Side-chain choices in a minibinder against a CopG family regulator

A site that mixes small hydrophobic patches with exposed backbone and charged side chains poses an awkward chemical problem: a binder has to cover the greasy parts without stranding polar groups that were content in water. That was the situation for a 91-residue helical minibinder against a CopG family transcriptional regulator from Nocardiaceae. All structures and binding outcomes described here were predicted by computer, not measured.

Target sequence: MSAEVVQLSSNGEEKSSGAAELGHDDTIVPSTVHLAVGVAHGLAQESKRTGRTHGEVVITAIEDVHSDLESLLFPGGKIGGSLFRARGVGGKPSEGKAEKKGVTVGLYADDWVIIDQLKDQFKARSRSHLIGTALKAHLGLDATTQTESD

Starting binder sequence: SSMRELERYIRRDAIYYAENNGGNYKPYRLFMRAMNAKSPEEMLRRFKEMHRYLLEELKKVKSKEMQRVVMKILENLDIIMFMLEEQIKRQ

Modelled complex:
């Protein structure tokens, strides 16, 4: 930008621009996430529709449903979490029986740190539990949603 | 997406990778080797080999554009391998 040269006056500076540029320099770290087959299909369809990678769809899903994550992860509520391991009660057992599929998700290392922090904060069983829950909610993939076309 | 459509995308992206990452045609050669397999089981094994190679290759790639190309290949490989697994189960 030609105006940038004059503006350098500034600027006082290496403001947030530098931080954003540093984020772009990170190496992508792949990880396998195990998802219910329907969720994996929905992820693939959304990735194709939008041109985003699986990782970009995952970040979008988590941000979209962040305020609801605890209730989405443990719809029947949970017990423990202070002295004893947090655990869910009264959830839908059929979700645990769903056939799973490994899916490659590539994100920057900093993104994985945030995901792991959310996993620990909300006591998700795993990255796969957190990511799968967020994707299912964001993409509207529960059994009720899948049959809504009537 | 049909398996044929995914094959076209992987072929295209493997060639693009080679042309823009130092002439590294190994992803393309691994793809063609899988396409020449004599059975779905052999094809699946060869696509798994390609997938493992690309995970290691990703660690070496410096260009953000090429990282995205490798990730798209890996993502499409996940889908093809799933389709082959389902085909094998139904045999």
């Amino acid at each position: 930008m030609s105006a940038e040269v004059v503006q350098l006056s500034s600027n006082g500076e290496e403001k947030s621009s530098g931080a954003a540029e540093l984020g772009h320099d990170d190496t992508i770290v792949p990880s396998t996430v195990h998802l219910a087959v329907g969720v994996a299909h929905g992820l693939a369809q959304e990735s194709k529709r939008t041109g985003r990678t699986h990782g970009e769809v995952v970040i979008t899903a988590i941000e979209d449903v962040h305020s609801d994550l605890e209730s989405l992860l443990f719809p029947g509520g949970k017990i423990g979490g202070s002295l004893f391991r947090a655990r869910g009660v009264g959830g839908k057992p059929s979700e645990g029986k769903a056939e799973k599929k490994g899916v490659t998700v590539g994100l920057y290392a900093d993104d994985w740190v945030i995901i792991d922090q959310l996993k620990d904060q909300f006591k998700a069983r795993s990255r796969s539990h957190l990511i799968g829950t967020a994707l299912k909610a964001h993409l509207g993939l529960d059994a009720t949603t899948q049959t809504e076309s009537d | 997406s049909s398996m044929r459509e995914l094959e076209r995308y992987i072929r295209r992206d493997a060639i693009y990778y080679a042309e823009n990452n130092g002439g590294n045609y190994k992803p393309y050669r691994l793809f063609m080797r899988a396409m020449n397999a004599k059975s779905p089981e052999e094809m699946l094994r060869r696509f798994k080999e390609m997938h493992r190679y690309l995970l290691e290759e990703l660690k070496k790639v410096k260009s953000k554009e090429m990282q995205r190309v490798v990730m798209k290949i890996l993502e499409n490989l996940d889908i093809i391998m799933f389709m082959l697994e389902e085909q094998i189960k139904r045999q």

Each round put one mutation into the running best binder and compared the two.

In round 1, L58T ranked worse than the starting design. The leucine, in binder helix 3, had rested against I28 and P30 of the target. Threonine is smaller and carries a hydroxyl, so it probably suited that nonpolar patch less well, though the variant could not be placed reliably on the target.

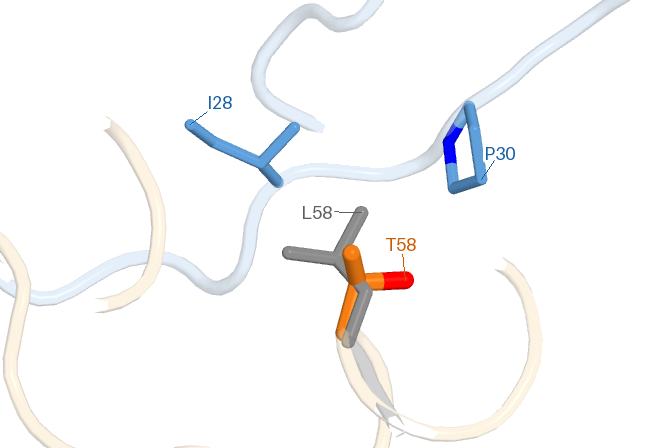
L58T laid onto the earlier design's pose, with the old side chain in gray, the new one in orange and target residues I28 and P30 in blue. Dashes in these pictures mark polar contacts in a single prediction; the discussion ignores those that don't recur across predictions.

Round 2 tried D78N, which also ranked worse. From binder helix 4, the aspartate had touched target V103 and hydrogen bonded to both the backbone and side chain of target T104. Asparagine is similar in size but drops the charge and turns one acceptor into a donor. That may have upset the paired bonds, although the new binding arrangement was uncertain.

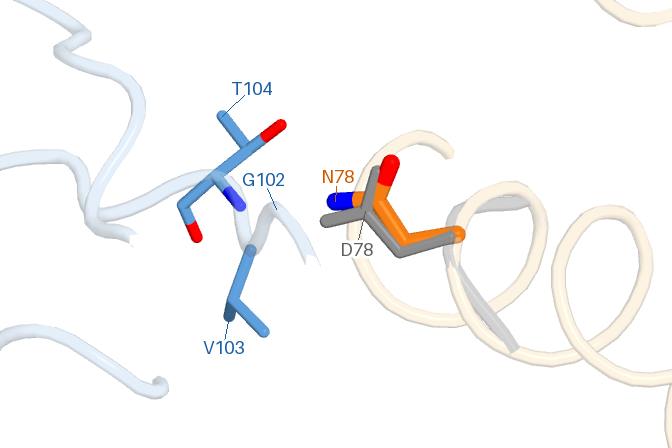
D78N laid onto the earlier design's pose, with target G102, V103 and T104.

E75G, in round 3, ranked worse. This helix 4 glutamate had lain against target T53 and H54 and accepted a hydrogen bond from the H54 backbone. No dependable complex emerged for the variant. Glycine removes the whole side chain and also tends to loosen a helix, so either effect could have contributed.

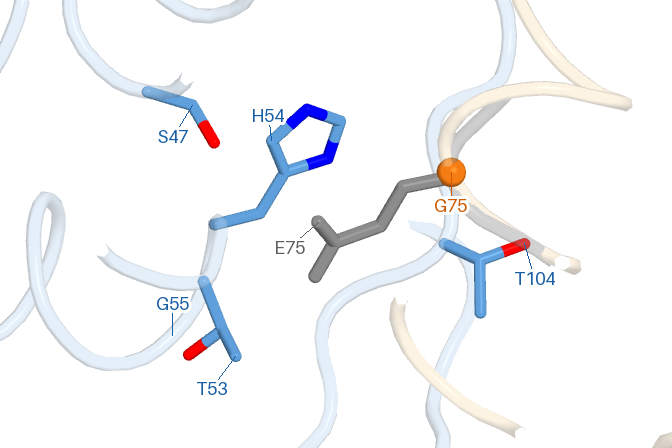
E75G superimposed on the earlier design's pose, near target S47, T53, H54, G55 and T104.

Round 4 introduced E5P, and the design ranked worse. The glutamate in binder helix 1 had formed a salt bridge with target K48. Proline cannot form that bridge and lacks the backbone NH used in helical hydrogen bonding. With the variant's placement unclear, lost charge and local distortion both remained plausible causes.

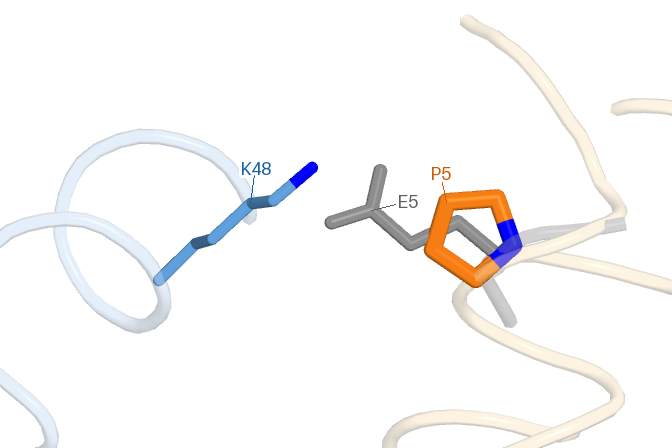
E5P with target K48.

With F82S in round 5, the ranking was again worse. The helix 4 phenylalanine had contacted target V37 and K101, and a small polar serine presumably could not cover the same surface. The prediction did not settle on a trustworthy pose.

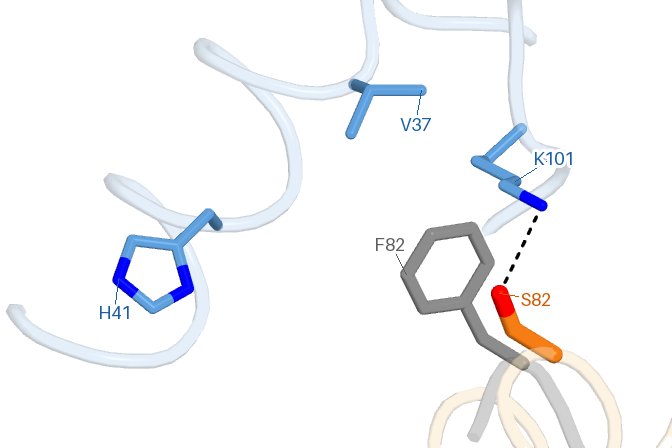
F82S with target V37, H41 and K101.

V70I ranked about the same in round 6. Neither side chain at this helix 4 position made a consistent target contact, so the extra carbon apparently had little to act on. The starting design remained the running best.

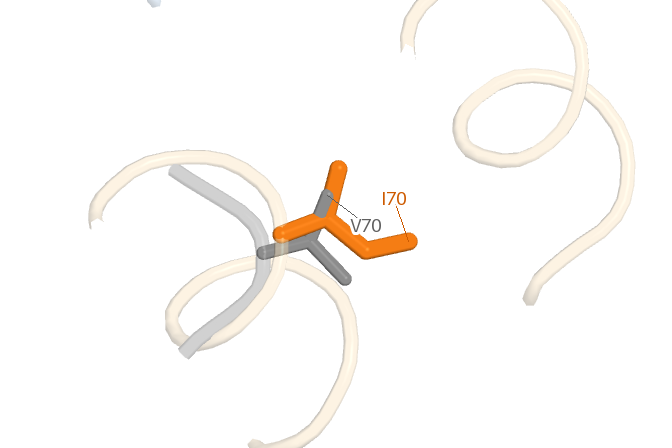
V70I, with no target residue near enough to draw.

Round 7 tested L58I, which ranked far better and became the running best. Isoleucine met the same target residues as leucine, I28 and P30, and the neighboring binder residue K59 now also leaned on P30. Isoleucine has the same atoms as leucine but branches closer to the backbone, which may have seated helix 3 more snugly. Threonine branches there too and had ranked worse, so the patch seemed to favor that shape only when combined with enough nonpolar bulk.

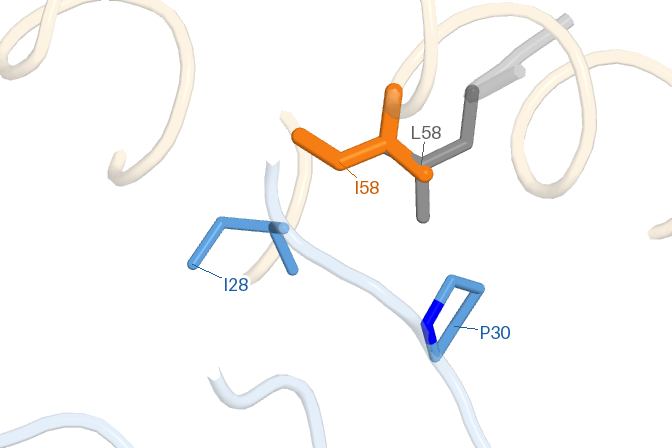
L58I with target I28 and P30.

In round 8, D78M ranked far worse. In the running best, the aspartate sat against target V103 and T104 and retained its hydrogen bonds to T104, whereas the methionine variant had no reliable placement. Methionine is longer and a poor hydrogen bond partner. Together with D78N, this suggested that the target strand favored a short carboxylate here.

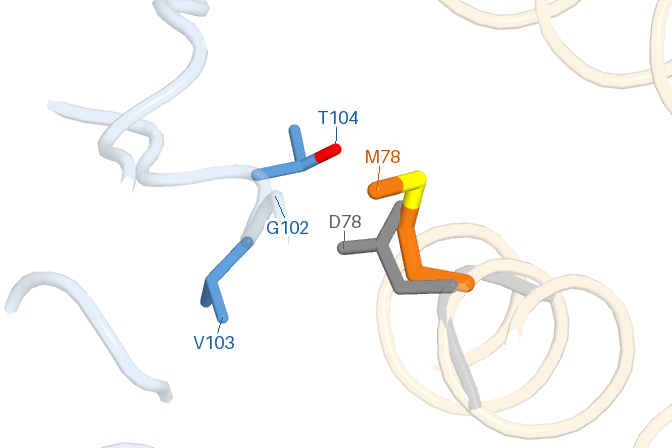
D78M overlaid on the earlier design's pose, beside target G102, V103 and T104.

S2Y, the mutation in round 9, ranked better and was carried forward. Neither serine nor tyrosine, at the beginning of binder helix 1, held a steady contact with the target, so the contacts did not explain the gain.

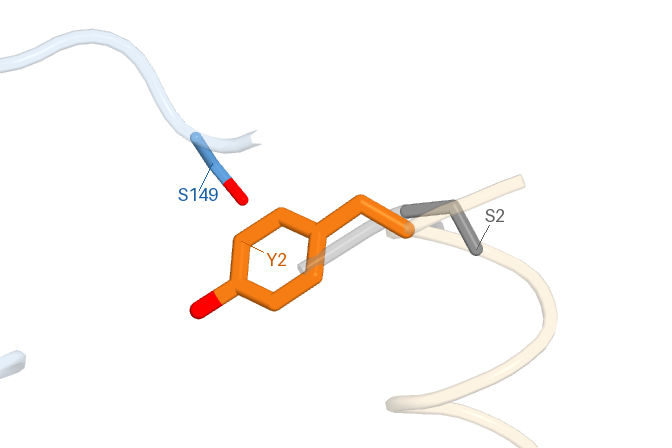
S2Y with target S149.

Round 10 brought E19K, which left the ranking essentially unchanged and was not kept. This helix 1 position had no persistent target contact with either charge, probably the reason that a full reversal mattered so little.

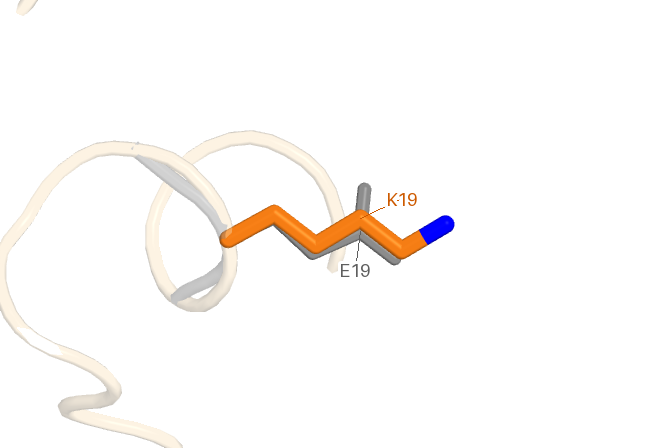
E19K with the old binder laid onto the new pose and no target residue close enough to show.

In round 11, I79E ranked better and joined the running best. The helix 4 isoleucine had only grazed target A44 and K101, while glutamate formed a salt bridge with K101. Other contacts appeared too: binder Y2 settled against target K48, binder N76 hydrogen bonded to that same lysine, and binder Q67 hydrogen bonded to target Y108. Trading an underused hydrophobic group for a complementary charge likely helped, though the benefit may have been shared among these new contacts.

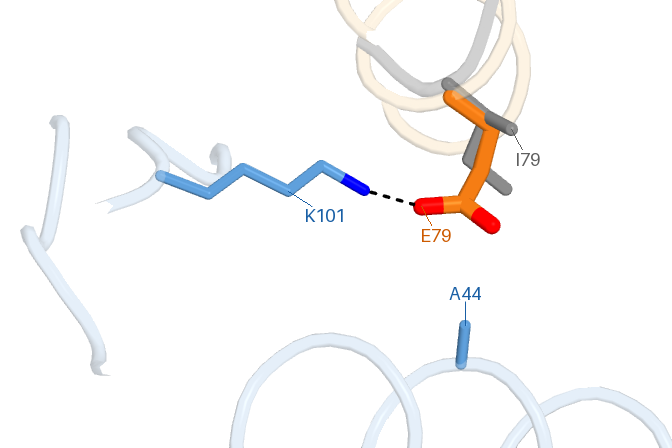
I79E with target A44 and K101.

Y25M came out about level in round 12 and was left behind. The position lay in binder helix 2, where neither the aromatic ring nor the flexible methionine engaged the target consistently.

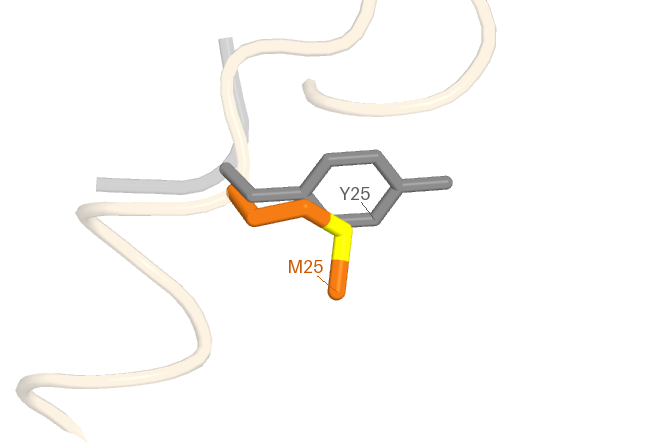
Y25M, with no target residue within drawing distance.

Round 13 made L74F, and the variant ranked far worse. Both side chains reached from helix 4 to target T104, but their surroundings differed. Binder K59 lost its contact with target P30, and binder E75 lost target T53 while gaining a hydrogen bond to target S47. Binder Y2 exchanged its packing against target K48 for a hydrogen bond. The larger, more rigid ring may have nudged the interface out of position, at a cost that the new hydrogen bonds did not repay.

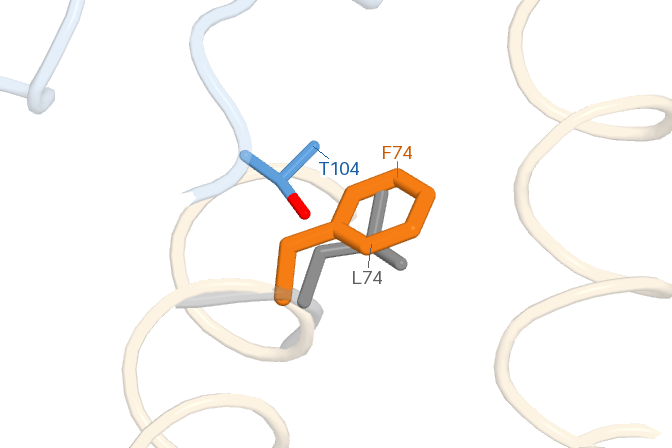
L74F with target T104.

Q67N followed in round 14 and ranked worse. The helix 4 glutamine had touched target I28 while hydrogen bonding to the target's D26 backbone and Y108. Asparagine kept only the I28 contact, and binder K59 came away from target P30. Both residues end in an amide, so the likely difference was reach, with asparagine one methylene too short.

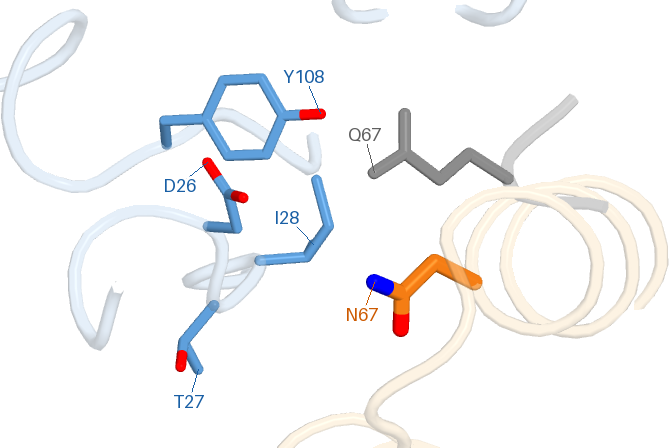
Q67N with target D26, T27, I28 and Y108.

For N76D, in round 15, the ranking held roughly steady. At this helix 4 position, a hydrogen bond to target K48 became a salt bridge. An added charge also costs more to pull out of water, which may have offset the attraction when the lysine already had a partner. The running best kept its asparagine.

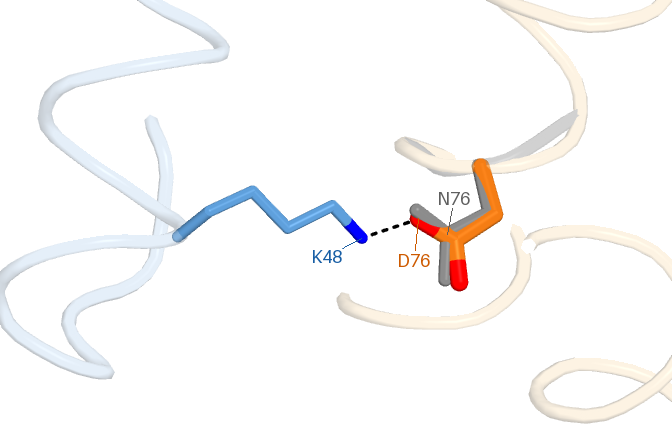
N76D with target K48.

Round 16 tried E75Y, which ranked far worse. Tyrosine still lay against target H54 but lost the hydrogen bond to its backbone and the contact with target T53. Binder M71 picked up target T104, while binder Y2 and N76 lost their contacts with target K48, and binder Q67 lost its bond to target Y108. Since glycine had also ranked worse, the position seemed to need glutamate's slim chain and terminal acceptor, for which bulk was no substitute.

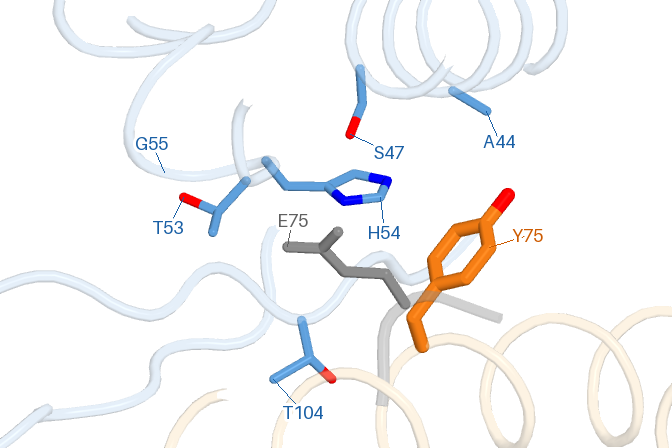
E75Y with target A44, S47, T53, H54, G55 and T104.

F82A ranked far worse in round 17. Where phenylalanine had covered target V37 and K101, alanine only brushed K101. Binder E79 also switched its salt bridge from target K101 to target K48. Both a polar and a nonpolar small residue had now fallen short at this position, pointing to the ring's broad surface as the useful feature. It may also have helped hold K101 within reach of binder E79.

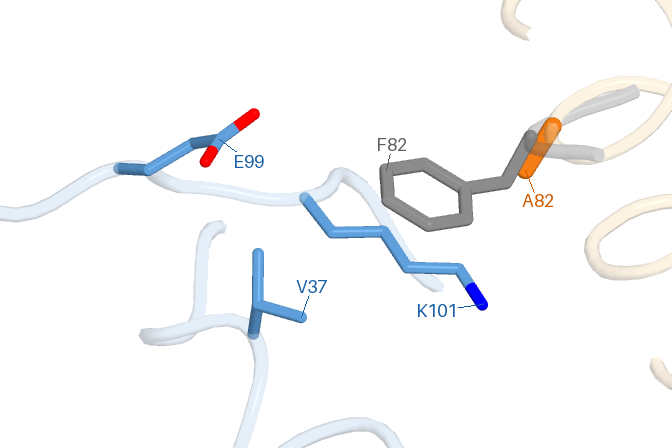
F82A with target V37, E99 and K101.

In round 18, K62Y ranked about the same and was not carried forward. The lysine, in a binder loop, had skimmed target H24 and D26, whereas tyrosine rested against target T27. That contact between two loops apparently added too little to matter.

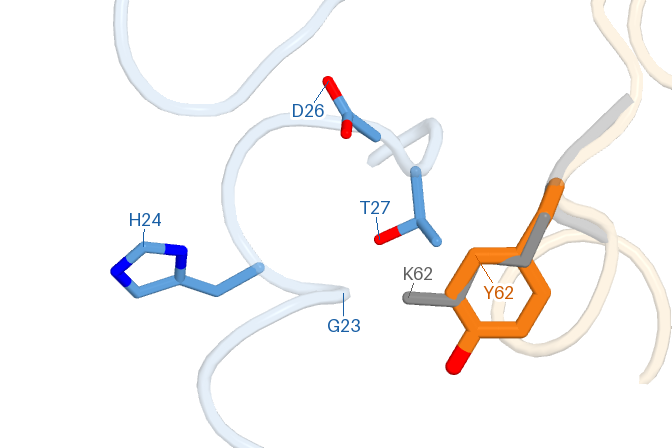
K62Y with target G23, H24, D26 and T27.

The best design overall was the one from round 11, carrying S2Y, L58I and I79E. It ranked far better than the start, and its interface was predicted with confidence.

Final binder sequence: SYMRELERYIRRDAIYYAENNGGNYKPYRLFMRAMNAKSPEEMLRRFKEMHRYLLEEIKKVKSKEMQRVVMKILENLDEIMFMLEEQIKRQ

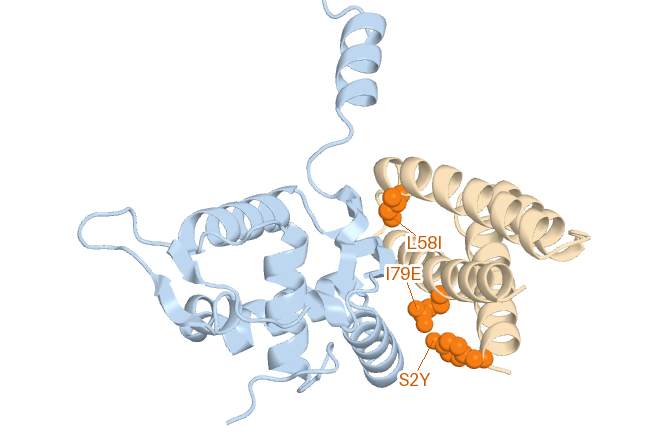
The whole final complex, with the target in pale blue, the binder in pale orange and the side chains that differ from the start as orange spheres.

Taken together, the predictions favored a binder whose helix 4 supplied polar groups of the proper length to the target's backbone. That meant aspartate at binder position 78 for target T104, glutamate at 75 for target H54, and glutamine at 67 for target D26, with a further bond to the Y108 side chain. Around these, they favored closely fitted hydrophobic residues: isoleucine at binder position 58 against target I28 and P30, leucine at 74 against target T104, and phenylalanine at 82 across target V37 and K101.

Near the target's lysines, glutamate was preferred to isoleucine at binder position 79, while asparagine and aspartate served about equally at 76. Tyrosine was favored at binder position 2, for unclear reasons. Binder H51, L55, K59, R68, M71, K72 and K89 also made contacts in the modelled interface, but were never varied.

The predictions argued against shrinking binder residues 58, 67 or 82, replacing the carboxylates at 75 or 78, putting a bulky ring at 74, or placing proline at 5. Mutations at binder positions 19, 25, 62 and 70 made little difference, so predicted binding depended mostly on matching shape, reach and charge where the binder already met the target.